Scientist: The target is the bacterial 1,6-anhydro-N-acetylmuramyl-L-alanine amidase AmpD.

Target sequence: MTTLKFLTLPEMFIRQSPHCDARPEGEAVSLLVIHNISLPAGQFASVPEQSHVDALFMGTLDTNADASFACLQGLRVSAHCVIWRDGRIFNYVPFSHRAWHAGVSQFAGRERCNDFSIGIELEGTDNLPYTEQQYQSLVALTYFIVQQHPAITPERIVGHCDIAPGRKTDPGIAFDWMRYRSAVREFFL

Starting binder: MPEFTDEDVEALEAQIRNLGRALRDGSPTPSAADIAMDYILDFLQKARDSGQADRFEEALEFFVRSGLARYLDSLEPSVDGELAERLRRVARE

The two are predicted to dock like this:
């Protein structure tokens, strides 16, 4: 428990996204899903609030900015948070509300994971190591989330690849699950 | 049940058209296509769950005609849900 006494509420930049709605009535938040994202793939923002990922989640993406963005025109997708390479956290959707991040998904026999989950995007790729700052921010953010949503147990913290296997691969082989889960395990002791 | 409006149907069909066109043109990266497909499948599931069978069937037929069922079937089969399996099956017919 040596690190927990120094964990505080994470500093989060609020970026209120229009891409959200209410969770189904009476729905408890019980799943945490870790994703990765970069737009274009493998390119990272120097200024997060001017990034294509920010624009996608805010509904302001210029789909002419890159040829690969054509199919993203008009999409209404979001995650609850993005953790940028430098560890800054943008919060797009209140955790009590449904973000649109999981797609067609299943966990423990239950479909539509958006209904009962929180989605965190790590700016990154499957194959490039995540930064120290990202791990520190993710651990702090996870602590904050679990305190508010105690139905999220260690076995209910998974990757996008675990709820949509075969279709999704993130957070990829570069994500150090052992490191992350070891830190998170301390929350439940 | 939440209402699934004519505006919702139009938005869903526009997204289906956009992805279908992009796939035919060969322009999206796998990650961009995955983002678009995630949105479309989730929105189709909402249409199904709304109980408005005519609107759901309209969107489903457009999904199939736009080549998206065939694209989805080309991906690794998974436990991603009943709707996805139904769409993969239709693509093989």
């Amino acid at each position: 428990m040596t690190t927990l006494k120094f964990l505080t509420l994470p500093e989060m930049f609020i970026r209120q996204s229009p891409h959200c709605d209410a969770r189904p009535e009476g729905e408890a938040v019980s799943l945490l899903v870790i994703h990765n994202i970069s737009l274009p793939a493998g390119q990272f923002a120097s200024v997060p609030e001017q990034s294509h990922v920010d624009a996608l989640f805010m509904g302001t993406l210029d789909t002419n900015a890159d040829a690969s963005f054509a199919c993203l025109q008009g999409l209404r997708v979001s995650a609850h948070c993005v953790i940028w390479r430098d560890g800054r956290i943008f919060n797009y959707v209140p955790f009590s509300h449904r973000a649109w991040h999981a797609g067609v998904s299943q966990f423990a026999g239950r479909e539509r994971c958006n209904d009962f989950s929180i989605g965190i995007e790590l700016e990154g790729t499957d194959n490039l190591p995540y930064t120290e700052q990202q791990y520190q921010s993710l651990v702090a953010l996870t602590y904050f989330i679990v305190q508010q949503h105690p139905a999220i147990t260690p076995e209910r913290i998974v990757g996008h690849c675990d709820i949509a296997p075969g279709r999704k691969t993130d957070p990829g082989i570069a994500f150090d699950w052992m490191r992350y889960r070891s830190a998170v395990r301390e929350f439940f002791l | 049940m939440p209402e699934f409006t004519d505006e919702d149907v139009e938005a869903l069909e526009a997204q289906i058209r956009n992805l279908g066109r992009a796939l035919r043109d060969g322009s999206p990266t796998p990650s961009a296509a995955d983002i678009a497909m995630d949105y479309i499948l989730d929105f189709l599931q909402k249409a199904r769950d709304s109980g408005q069978a005519d609107r759901f069937e309209e969107a489903l037929e457009f999904f199939v005609r736009s080549g998206l069922a065939r694209y989805l079937d080309s991906l690794e089969p998974s436990v991603d849900g009943e709707l996805a399996e139904r769409l993969r099956r239709v693509a093989r017919e």

All structures and outcomes here are computed predictions, not measurements.

The first candidate is Asp80Glu. The binder's Asp80, in a loop, forms a salt bridge with target Arg167. Is affinity predicted to rise or fall?

Colleague: It is predicted to fall. No reliable bound structure emerges, so the idea that glutamate's extra length spoils the pairing is only a guess.

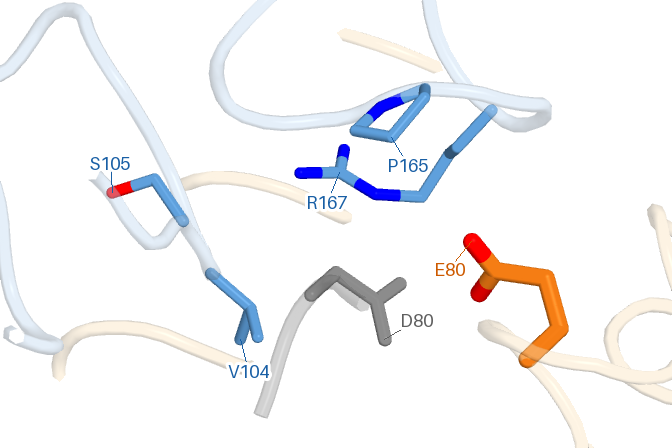
Asp80Glu overlaid on the earlier pose near target Pro165 and Arg167, with the old side chain gray, the new orange and target residues blue. Here and below, any dashes link polar atoms that lie close in one sampled model; the text counts only contacts that most of the models share.

Scientist: The binder's loop residue Thr29 rests against target Ser68. Where does Thr29Asn land relative to the current lead?

Colleague: On par, in the predictions. Asparagine hydrogen-bonds to target Ser68 and the Ala41 backbone, but losses elsewhere, including binder Arg48's salt bridge, may offset that.

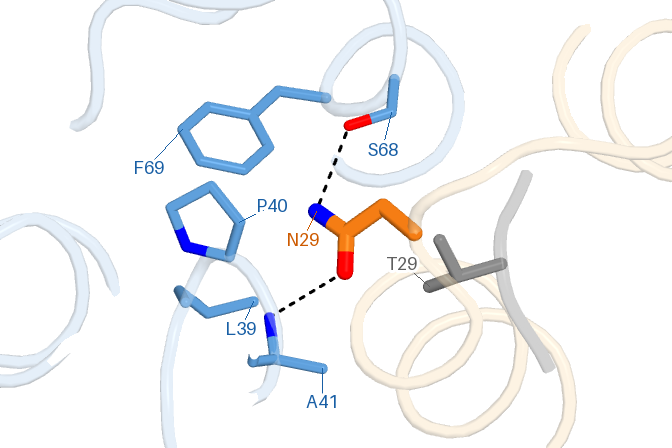
Thr29Asn with target Pro40, Ala41 and Ser68.

Scientist: In that loop, Ser27 grazes target Ala67 and Ser68. Say we introduce Ser27Tyr. Gain, loss, or no real change?

Colleague: A predicted loss, with no dependable placement of the binder. The ring may be too bulky here.

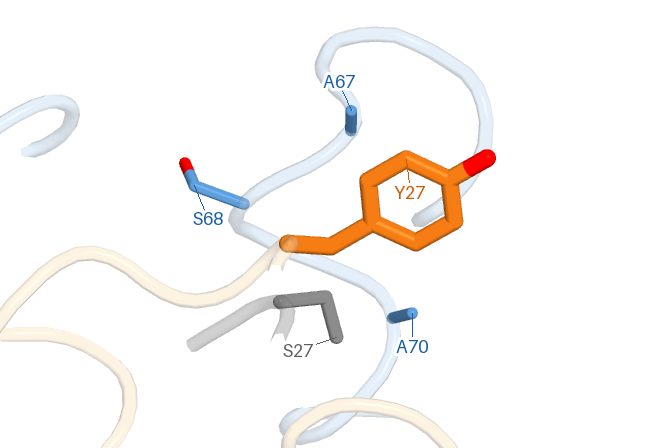
Ser27Tyr with target Ala67, Ser68 and Ala70.

Scientist: The binder's loop residue Val79 lies against target Pro165. What's the likely effect of Val79Gln?

Colleague: A loss in predicted binding. The bound arrangement is uncertain, but a polar amide may suit proline's hydrocarbon ring less than valine does.

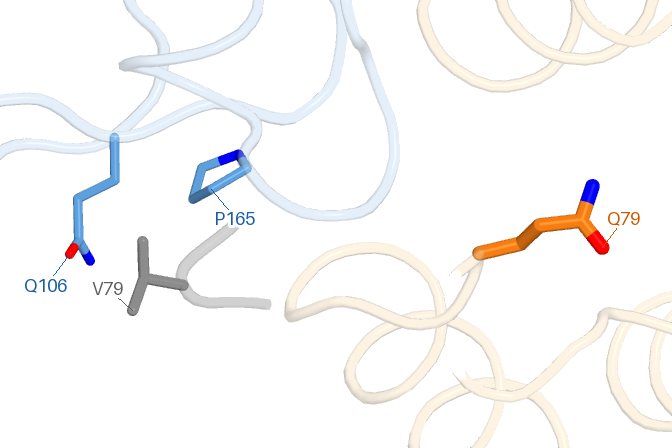
Val79Gln overlaid on the earlier pose near target Gln106 and Pro165.

Scientist: Tyr39, in the binder's second helix, contacts target Leu75, Arg76 and Val77. Does Tyr39Met strengthen binding?

Colleague: No, modelled binding stays about the same. Methionine keeps target Leu75 and Val77 and trades Arg76 for Trp100, suggesting that a long hydrophobic side chain can replace the ring.

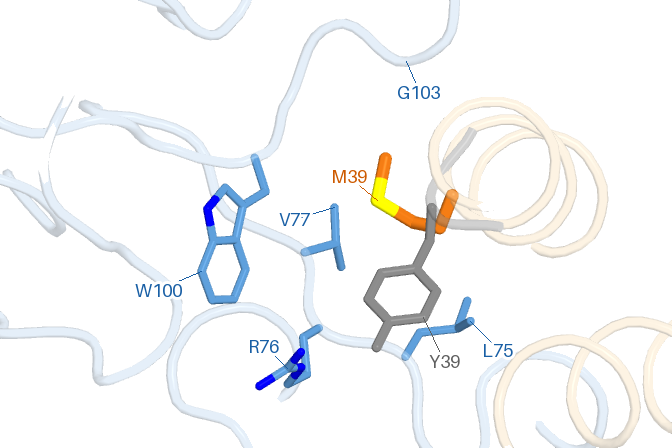
Tyr39Met with target Leu75, Arg76, Val77 and Trp100.

Scientist: Back to binder Val79, against target Pro165. Will the target be bound less tightly after Val79Thr?

Colleague: Yes, less tightly, by prediction, and with no trustworthy pose. Threonine is about valine's size, so this and glutamine both suggest that polarity is unwelcome.

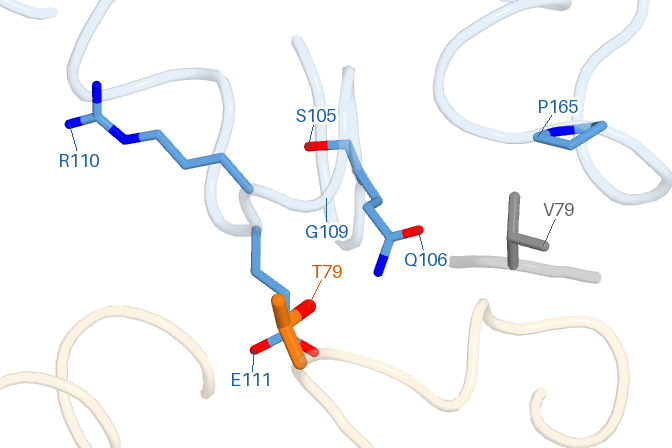
Val79Thr overlaid on the earlier pose near target Gln106 and Pro165.

Scientist: Ala33, in the binder's second helix, just brushes target Cys71. Does Ala33Leu gain or lose affinity?

Colleague: It loses predicted affinity. Leucine may not have room, though no clear complex emerges to confirm that.

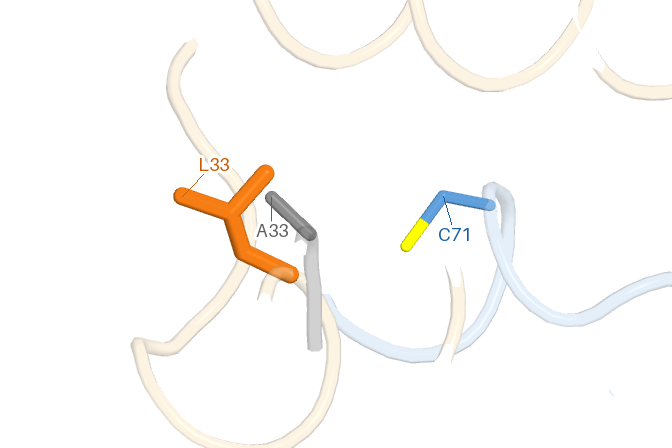
Ala33Leu with target Cys71.

Scientist: On the same helix, Ser31 scarcely reaches target Ala41. Where does Ser31Met land against the current lead?

Colleague: Far above it in predicted binding, so it becomes the current lead. Methionine settles against target Ile37 and Ala41, probably burying nonpolar surface that the short, polar serine leaves uncovered. Nearby, binder Pro28 gains contact with target Cys71.

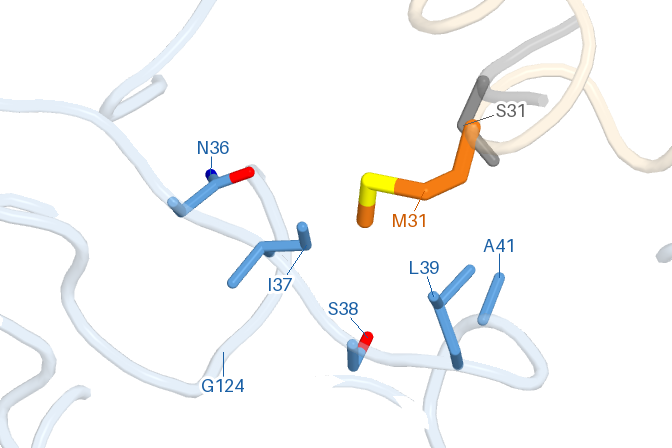
Ser31Met with target Ile37, Leu39 and Ala41.

Scientist: The binder's Ser27 now skims target Ala67, Ser68 and Ala70. Suppose we make Ser27Val. Gain, loss, or neither?

Colleague: A computed loss, so serine stays. Valine meets target Ala67, but binder Ala22 and Pro28 lose target Cys71, which may cost more than the new contact earns.

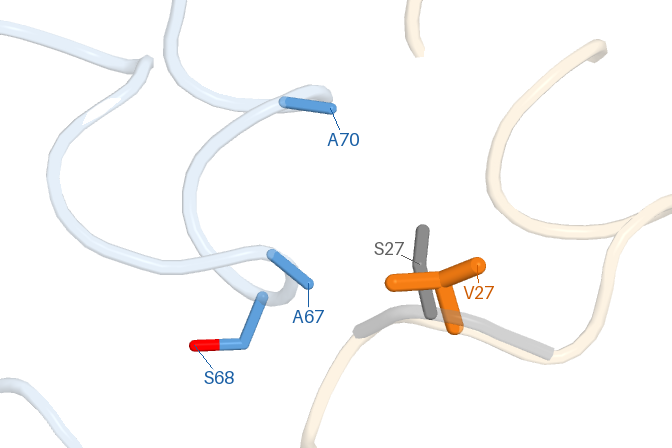
Ser27Val with target Ala67, Ser68 and Ala70.

Scientist: Ser27Thr alters that same lightly touching serine, and Tyr39Val replaces the ring lying on target Leu75, Arg76 and Val77. What's their likely joint effect?

Colleague: A large predicted loss, and neither is kept. Threonine remains peripheral, while valine retains target Leu75 and Val77 but loses Arg76. Valine may be too short, and its branching suits helices poorly, but neither change can be blamed alone.

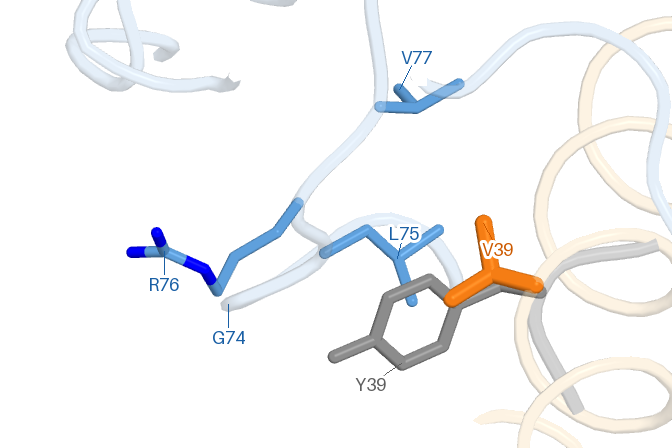
Tyr39Val with target Leu75, Arg76 and Val77.

Scientist: Gln45, in the binder's second helix, leans on target Val104. Does Gln45Tyr strengthen binding?

Colleague: No, predicted binding is about the same, and glutamine stays. Tyrosine touches the same valine, so the ring seems to add little.

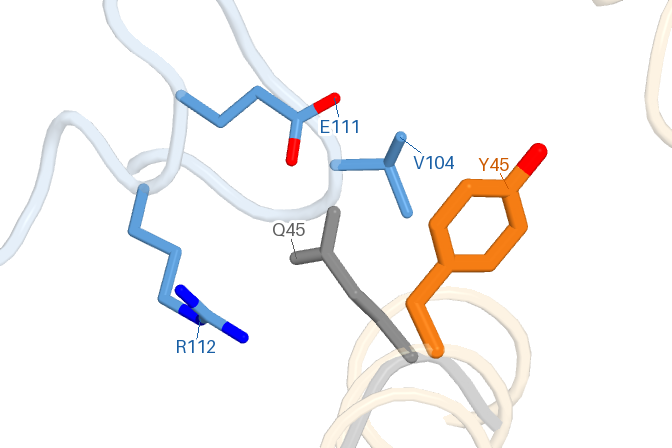
Gln45Tyr with target Val104, Glu111 and Arg112.

Scientist: Gln15, in the binder's first helix, touches target Leu75 and hydrogen-bonds to the Gln73 backbone. Ala32, in the second, contacts target Leu72. Will binding be less tight with Gln15His and Ala32Thr together?

Colleague: No, it is predicted to be tighter, and both join the current lead. Histidine gives up the hydrogen bond and lies on target Gly74 and Leu75. Threonine keeps target Leu72 and hydrogen-bonds to the Ser68 backbone, while binder Asp80 pairs with target Arg167. Threonine's methyl and hydroxyl plausibly suit this partly polar patch, but the credit can't be divided.

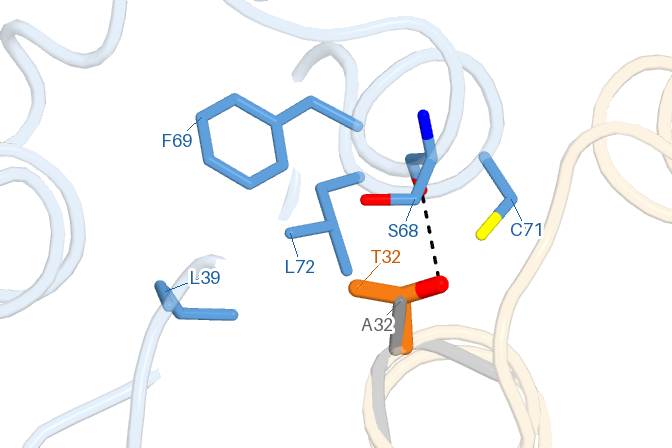
Ala32Thr with target Ser68, Cys71 and Leu72.

Scientist: Ser78, in the binder's fourth helix, makes only glancing contact with target Gly166 and Arg167. Does Ser78Leu gain or lose affinity?

Colleague: It gains predicted affinity and is carried forward. The leucine and binder Pro77 both meet target Val104, and binder Leu41 reaches target Arg167. Covering the valine probably outweighs the accompanying loss of binder Asp80's salt bridge.

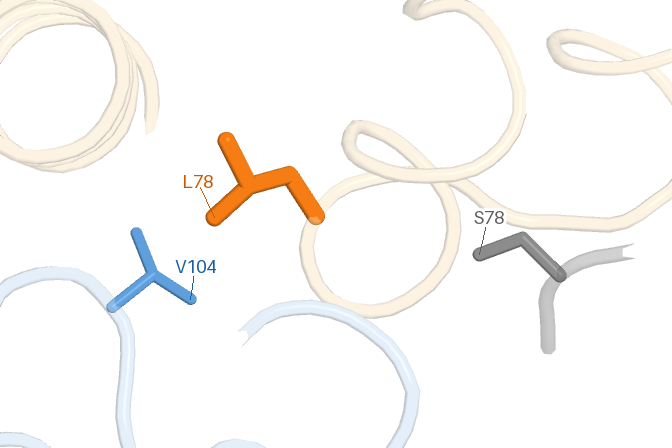
Ser78Leu near target Val104, with the old binder overlaid on the new pose.

Scientist: Neither Lys46 in the binder's second helix nor Val90 in its fifth touches the target consistently. Where does Lys46Asp with Val90Arg land?

Colleague: Level with the current lead in the predictions, so neither is kept. The aspartate forms a salt bridge with target Arg112, and the new arginine finds no steady partner. The cost of stripping water from the charges may cancel the bridge's benefit.

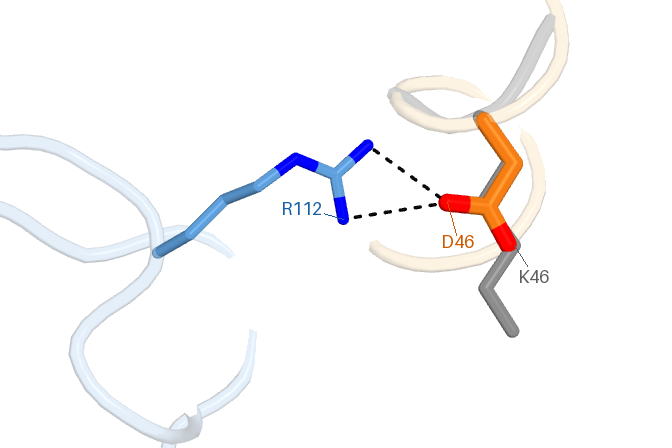
Lys46Asp with target Arg112.

Scientist: In the binder's second helix, Leu41 contacts target Val104 and Arg167, while Asp42 grazes target Gly103 and Val104. Say we combine Leu41Ala and Asp42Ser. Gain, loss, or no real change?

Colleague: A predicted loss. Alanine keeps target Val104 but not Arg167, serine stays marginal, and binder Pro77 comes off Val104. Thinner packing is a plausible cause, though the changes aren't separated.

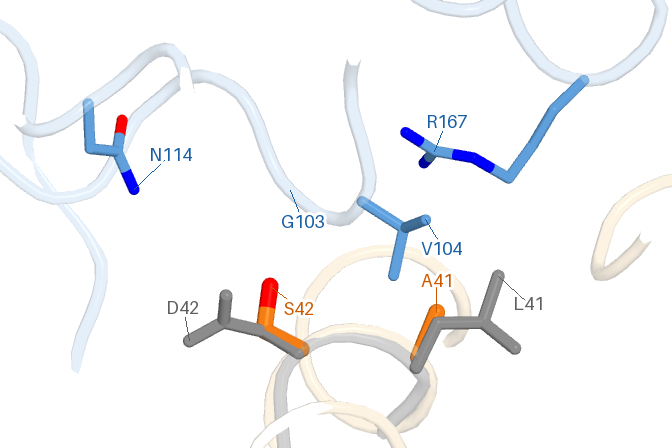
Leu41Ala and Asp42Ser with target Gly103, Val104 and Arg167.

Scientist: The binder's Ser27 still brushes target Ala67, Ser68 and Ala70. What's the likely effect of Ser27Val on the current lead?

Colleague: No real change is expected, and serine stays. Valine again meets target Ala67, but this time the Cys71 contacts survive. Its effect seems to depend on the surrounding design.

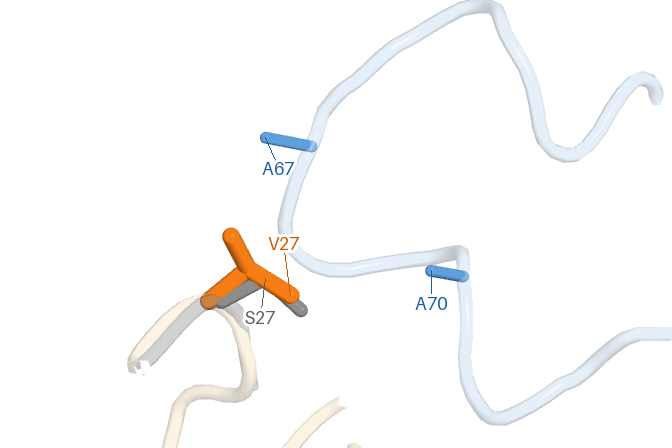
Ser27Val with target Ala67 and Ala70.

Scientist: Asp49, in the binder's second helix, forms a salt bridge with target Arg112. Does Asp49Pro strengthen binding?

Colleague: No, modelled binding weakens. Proline hardly reaches that arginine and has no charge to pair with it. It may also distort the helix.

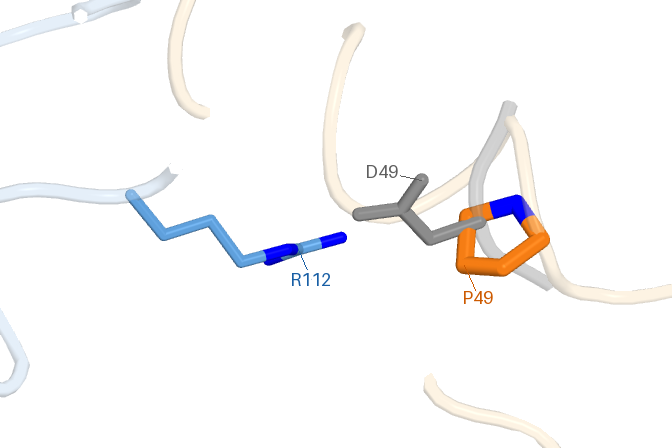
Asp49Pro with target Arg112.

Scientist: Which candidate is best overall?

Colleague: The one carrying Gln15His, Ser31Met, Ala32Thr and Ser78Leu. It is predicted to bind far better than the start, with a confidently modelled interface.

Final sequence: MPEFTDEDVEALEAHIRNLGRALRDGSPTPMTADIAMDYILDFLQKARDSGQADRFEEALEFFVRSGLARYLDSLEPLVDGELAERLRRVARE

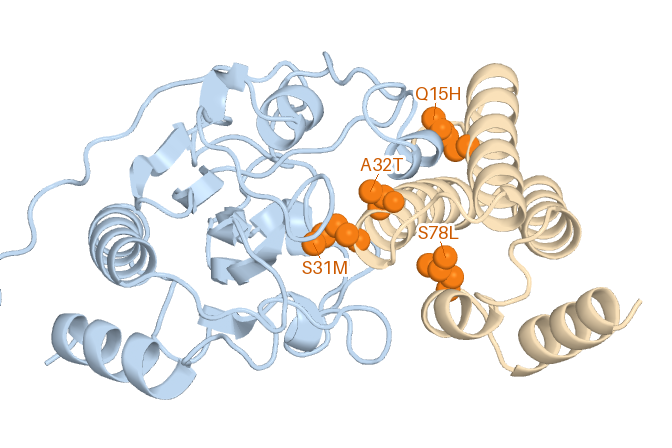
The final complex, with the target pale blue, the binder pale orange and side chains that differ from the start as orange spheres.

Scientist: What does this target want from a binder?

Colleague: The predictions favor hydrophobic side chains long enough to reach its nonpolar patches, most clearly binder Met31 on target Ile37 and Ala41, and binder Leu78 on target Val104.

The binder's second helix carries most of the interface. Its Ile35 covers target Ile37 and Leu72, its Leu41 adjoins target Val104, and its position 39 accepts tyrosine or methionine against target Leu75 and Val77. Binder Thr32 and His15 are favored as a pair. Complementary charges line the same helix: binder Asp38 meets target Arg167 and Lys168, binder Arg48 meets target Glu111, and binder Asp49 meets target Arg112.

In the binder, the predictions disfavor tyrosine at 27, leucine at 33, proline at 49, polar residues at 79 and glutamate at 80. They also disfavor Thr27 combined with Val39, and shrinking 41 and 42 together. Extra hydrogen bonds or salt bridges do not necessarily improve predicted binding, so each new contact has to be weighed against what it displaces.